The target is a bacterial transglycosylase SLT domain-containing protein.

Target sequence: MENYYANECCRGRVHRIPCGGNIDTWIAEACRAAGLPNTEGWVRGYKTLCERESSYNPNAINTTDYNAHGATVRDGHPLNCSRGLAQCIPLTFAEYHAAGTSKSIYDPVANIAASMGYVRQKYHVSSNGSDLAAKVQQADPTRPPQGY

Starting binder: MLSRRERRALRNLIKIIGGPDFMSEEDVEAALRSLYEKIGSPLPFEEFARRVREAAREEYRRRHQ

All structures and effects on binding described here come from computer modelling, not from measurement.

Q: Binder G19, in a loop, only grazes target A94. What does G19->L do?

A: It is predicted to weaken binding, so the starting design remains the incumbent, the best so far. The model cannot place the variant with confidence, and the contacts do not explain why.

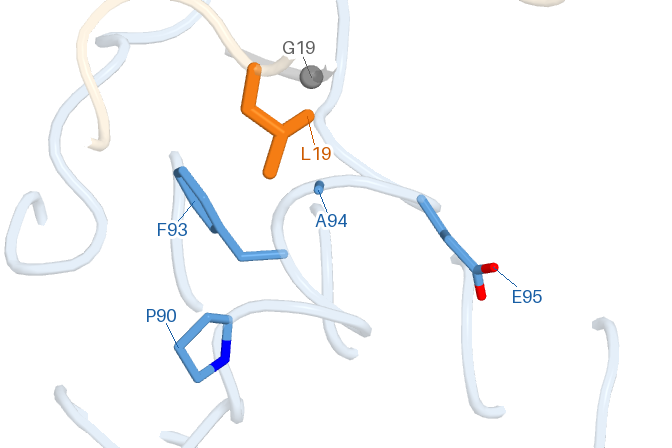
G19->L overlaid on the incumbent's pose near target F93, A94 and E95, with the old side chain gray, the new one orange and target residues blue. The close-ups each come from a single predicted structure, whose polar contacts are dashed; the text follows the consensus of the predictions, so the two can differ.

Q: Binder L13, in the first helix, brushes target L79, while M23 in the loop rests against it. How does L13->V + M23->K fare?

A: It scores far below the incumbent, with no reliable pose. A charged lysine probably makes a poor partner for leucine, though the shorter valine may also contribute.

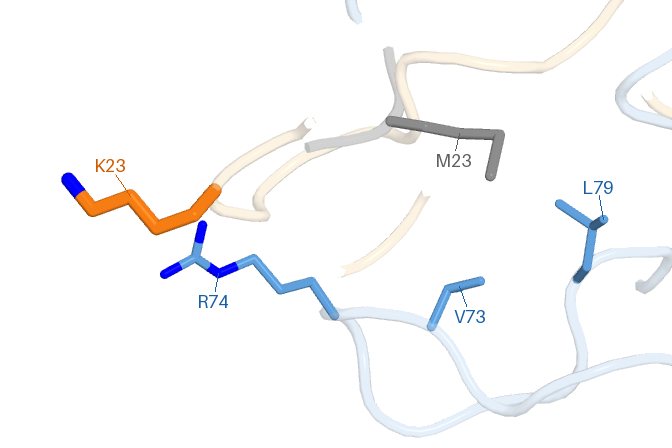
M23->K overlaid on the incumbent's pose, with target V73, R74 and L79.

Q: Binder M23 lies against target L79. What about M23->L?

A: This variant is more likely to bind, by the model, and becomes the incumbent. L23 keeps the L79 contact, and binder F22 now reaches target F93. Leucine is hydrophobic like methionine but less flexible, which may steady the loop.

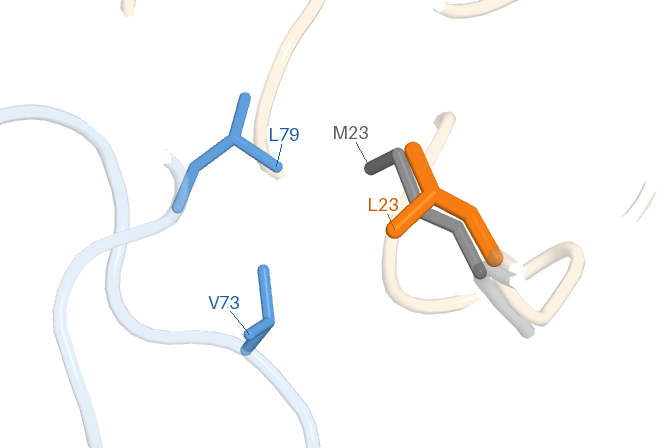
M23->L beside target V73 and L79.

Q: Binder D27, in the second helix, meets target V73 and R74 and hydrogen-bonds to the R74 backbone. What follows from D27->Q?

A: Binding is predicted to weaken greatly, and the placement becomes uncertain. Glutamine is longer and uncharged, so it may lose both the hydrogen-bond geometry and any attraction to the arginine.

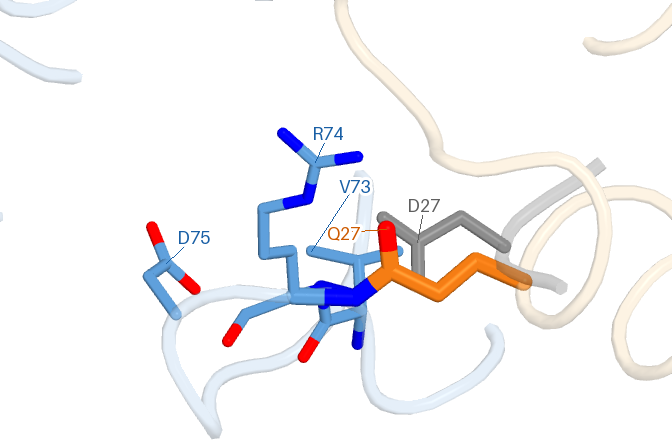
D27->Q beside target V73, R74 and D75.

Q: Binder D21, in the loop, makes glancing contact with target K103. How does D21->Y compare?

A: It scores below the incumbent. Y21 settles against target F93 and A94, and the pose shifts. Binder F22 gains target R83 but loses F93, while binder P20 loses A94. The large ring seems to win its contacts at its neighbours' expense.

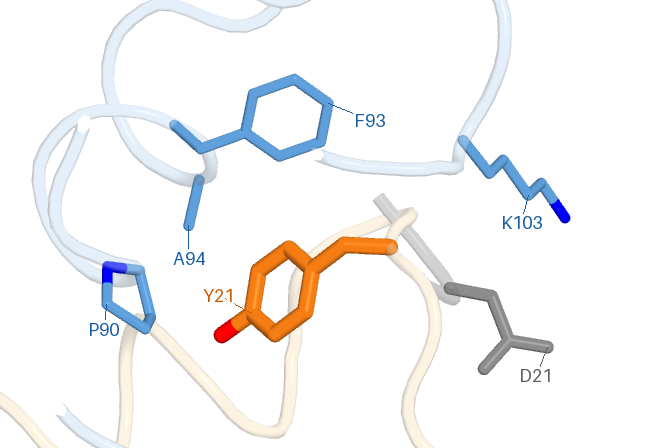
D21->Y among target P90, F93, A94 and K103.

Q: Binder N12, in the first helix, leans on target L91. What is the effect of N12->V?

A: The change is expected to hurt badly, and no dependable pose emerges. A hydrophobic neighbour is evidently no guarantee that valine will fit. Its branching close to the backbone may suit this helical site poorly.

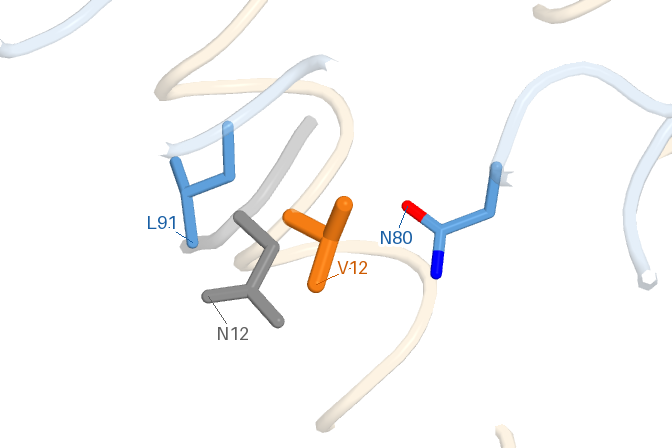
N12->V near target N80 and L91.

Q: Binder loop residue P20 touches target F93, A94 and H97, and binder D27 holds target V73 and R74. What happens with P20->K + D27->E?

A: The variant is far less likely to bind, by the model, which cannot settle on a placement. Losing proline may loosen the loop, and glutamate keeps the charge but may overreach the backbone hydrogen bond. Either could be responsible.

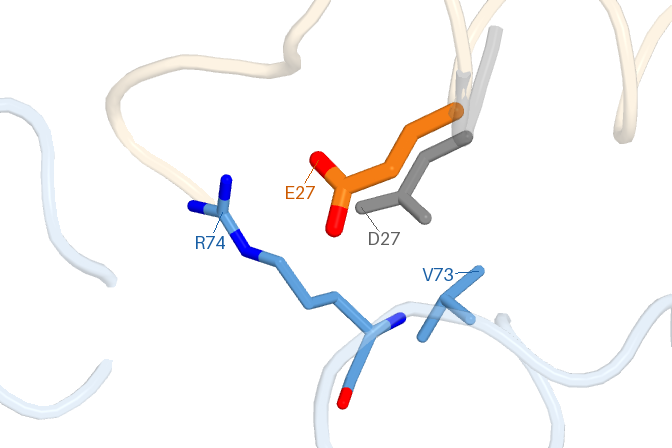
D27->E overlaid on the incumbent's pose, with target V73 and R74.

Q: Binder D21 skims target K103, L23 contacts target L79, and V28 in the second helix has no consistent partner. How does D21->G + L23->M + V28->T do?

A: It is predicted to bind much worse, with an uncertain pose. Restoring methionine undoes an earlier gain, and a polar threonine may disturb the binder's own packing, but the effects cannot be separated.

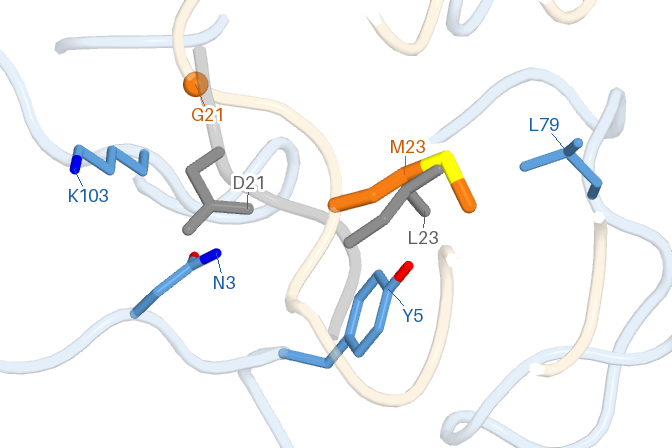
D21->G and L23->M, with target N3, Y5, L79 and K103.

Q: Binder L23 sits against target L79. What does L23->A bring?

A: The variant scores far below the incumbent and lacks a trustworthy pose. Alanine is probably too short to cover L79, suggesting that this site needs bulk as well as a nonpolar surface.

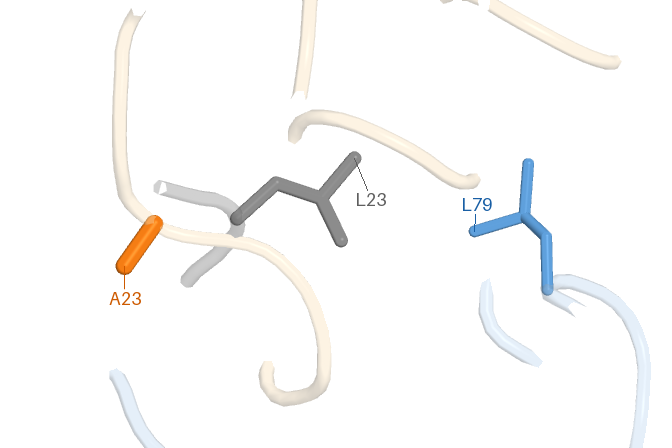
L23->A overlaid on the incumbent's pose, with target L79.

Q: Binder A31, in the second helix, lightly touches target A71 and L79. What about A31->K?

A: It is predicted to weaken binding sharply, leaving the binder's position unresolved. A long, charged side chain may find too little room between these nonpolar residues.

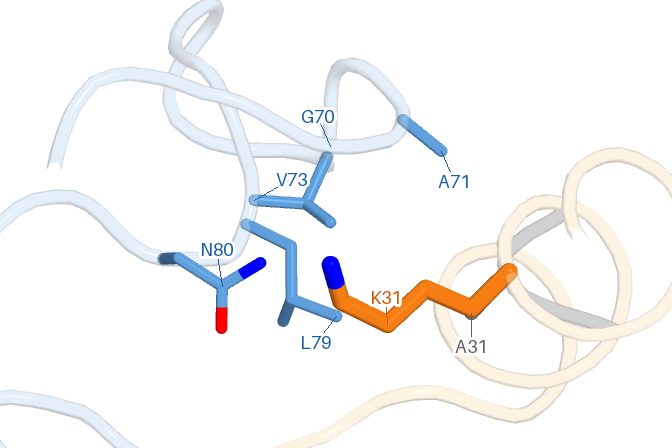
A31->K overlaid on the incumbent's pose, with target G70, A71, V73, L79 and N80.

Q: In the binder loop, G19 grazes target A94 and D21 grazes target K103. How does G19->L + D21->G fare?

A: It is predicted to bind far better and takes over as the incumbent. The pose shifts, and L19 nestles against target F93, A94, H97 and K103. Binder P20 gives up A94 and H97 but gains a backbone hydrogen bond to K103, which G21 still only brushes.

The same leucine scored poorly in the starting design. Glycine at 21 may give the loop the freedom to seat it, although L23 is now present too and could also matter.

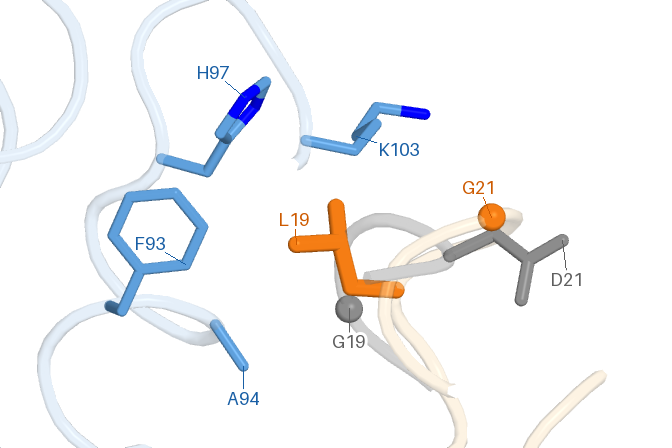
G19->L and D21->G beside target F93, A94, H97 and K103.

Q: Binder K15, in the first helix, touches target L91 and forms a salt bridge with E95. Binder S34, in the second, meets target A71, and A49, in the third, has no lasting target contact. What does K15->T + S34->D + A49->S do?

A: The combination is expected to help, and all of it passes into the new incumbent. T15 loses the salt bridge but touches target L91, E95 and now A94. D34 stays on A71, and S49 remains without a regular partner. Compact threonine may fit more closely, but no single change can be credited.

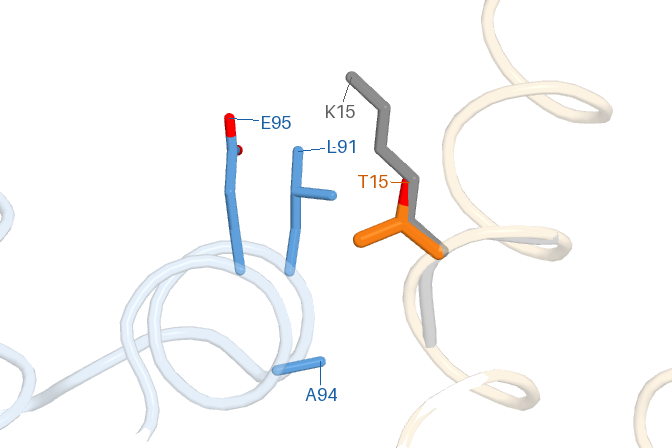
K15->T beside target L91, A94 and E95.

Q: Binder L19 contacts target F93, A94, H97 and K103, and F22 contacts target P90, F93, A94 and I105. Binder R63, in the third helix, meets target E95. What comes of L19->I + F22->V + R63->M?

A: The variant scores far below the incumbent, and its pose is doubtful. It reshapes one hydrophobic anchor, shrinks another and removes a positive charge beside a glutamate. Any of these might contribute.

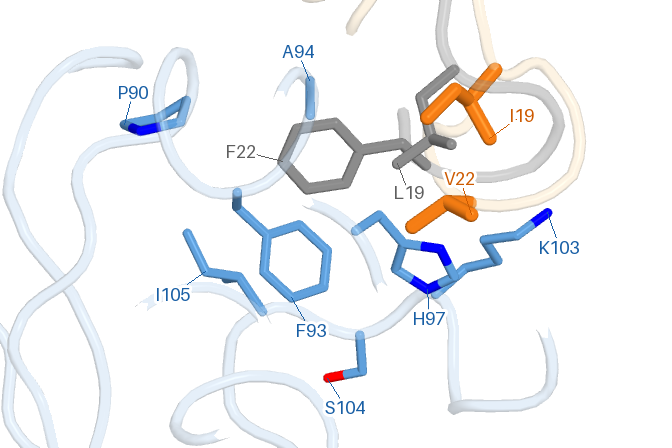
F22->V and L19->I overlaid on the incumbent's pose, with target P90, F93, A94, H97, K103 and I105.

Q: Binder L19 lies across target F93, A94, H97 and K103. What happens with L19->G?

A: Predicted binding becomes much worse. G19 merely skims target A94. Binder P20 moves against H97 and K103 but loses its hydrogen bond, T15 loses A94, and F22 loses F93. Binder L23 picks up target V73, which does not compensate. In this loop the leucine appears both to fill a patch and to position its neighbours.

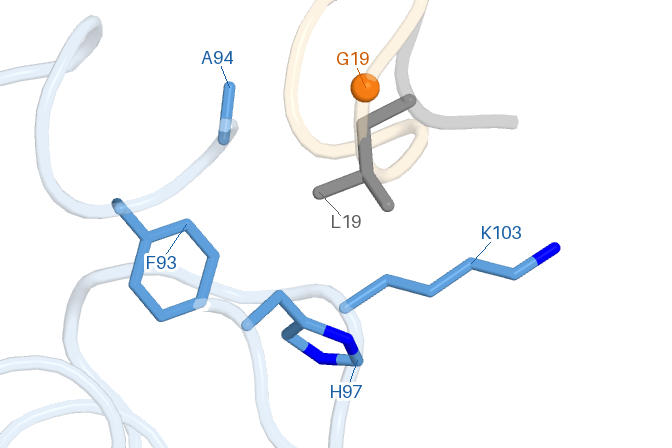
L19->G beside target F93, A94, H97 and K103.

Q: Binder N12 touches target L91, F22 covers the patch around target P90 and I105, and D27 hydrogen-bonds to target R74. How does N12->L + F22->K + D27->G compare?

A: By the model it is much less likely to bind, and no clear placement results. Putting a charge on a hydrophobic patch and deleting the hydrogen-bonding side chain are both plausible causes. The leucine's share is unknown.

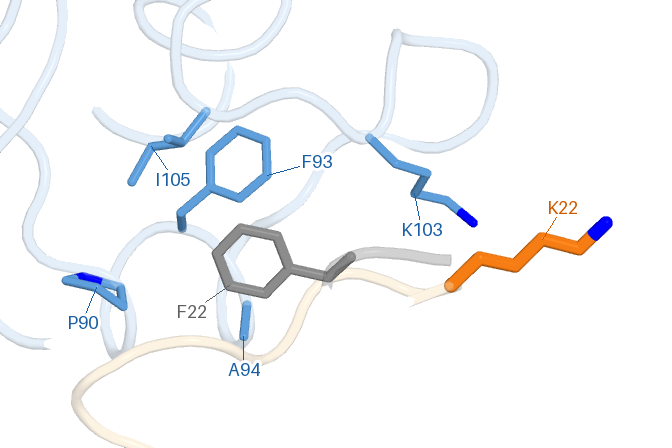
F22->K overlaid on the incumbent's pose, with target P90, F93, A94, K103 and I105.

Q: Along the binder's second helix, D27 meets target V73 and R74, and D34 meets target A71. What about D27->Y + D34->V?

A: These changes are expected to hurt greatly, and the modelled pose is unreliable. A bulky tyrosine probably cannot reproduce aspartate's short reach to the R74 backbone, though valine's effect is not isolated.

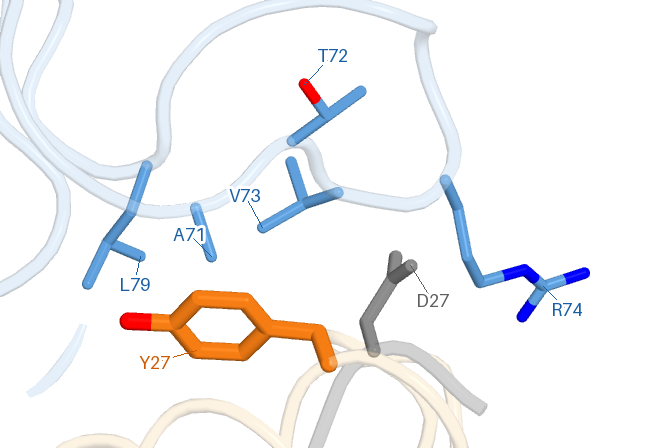
D27->Y near target A71, T72, V73, R74 and L79.

Q: Binder I16, in the first helix, rests on target P90 and L91, while L19 and F22 share target F93 and A94. What does I16->R + L19->F + F22->M do?

A: It scores far below the incumbent, with no convincing pose. Arginine brings charge to a nonpolar surface, and moving the aromatic ring from 22 to 19 may spoil the fit. The cause cannot be narrowed further.

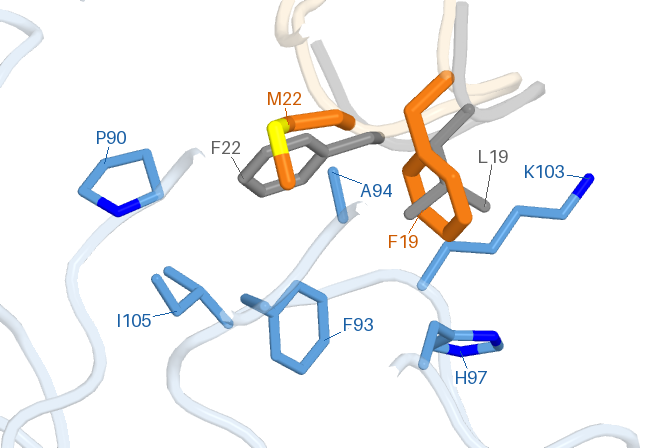
L19->F and F22->M among target P90, F93, A94, H97, K103 and I105.

Q: Binder L19 fits against target F93, A94, H97 and K103. How does L19->I fare by itself?

A: It is predicted to bind far worse, and the model loses confidence in the placement. Isoleucine matches leucine in size but branches nearer the backbone, so shape probably matters here as well as hydrophobicity.

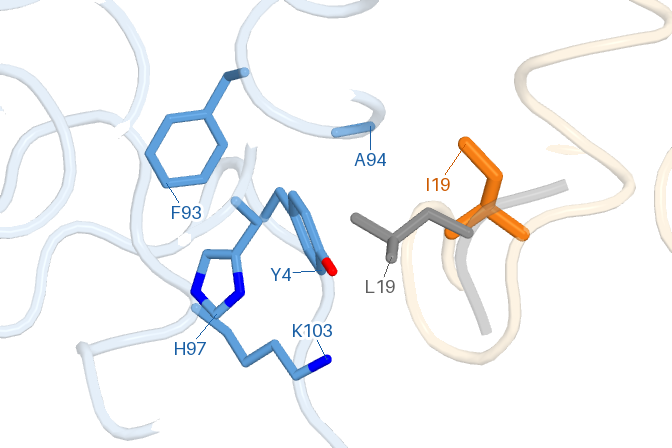
L19->I with target Y4, F93, A94, H97 and K103.

The best design overall carries K15->T + G19->L + D21->G + M23->L + S34->D + A49->S. It is predicted to bind far better than the start, and its modelled interface is confident.

Final binder: MLSRRERRALRNLITIIGLPGFLSEEDVEAALRDLYEKIGSPLPFEEFSRRVREAAREEYRRRHQ

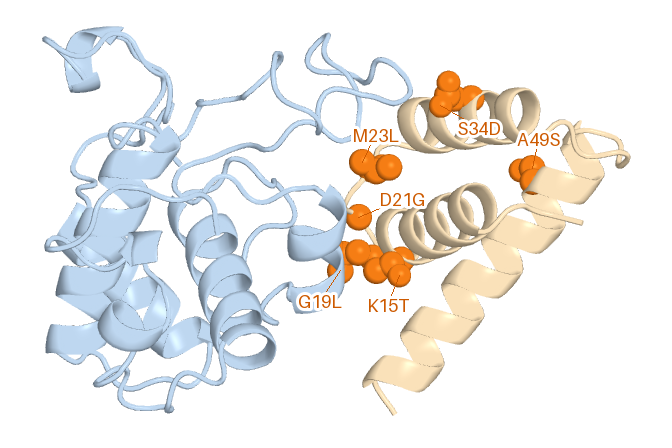
The final complex, with the target pale blue, the binder pale orange and side chains that differ from the start as orange spheres.

For this target, the predictions favor a binder loop with well-fitted hydrophobic side chains. Leucine at 19 covers target F93, A94, H97 and K103, in a loop with glycine at 21 and a backbone hydrogen bond from P20 to K103. Leucine at 23 covers target L79. Binder F22 spans target P90, F93, A94 and I105, and I16 meets P90 and L91, although neither was changed alone.

Around this core, the predictions favor a short acidic aspartate at binder 27 for the target R74 backbone, asparagine at 12 beside target L91, and a small alanine at 31. Binder T15, D34 and S49 are supported only as a group, and R63 retains a contact with target E95.

The modelling argues against glycine or isoleucine at binder 19, tyrosine at 21, alanine at 23, valine at 12, lysine at 31 and replacing D27. Charges on the hydrophobic contacts also look unfavorable, though at 16, 22 and 23 they appeared only alongside other changes. Judge loop residues together, since leucine at 19 is predicted to hurt in one setting and to help greatly in another.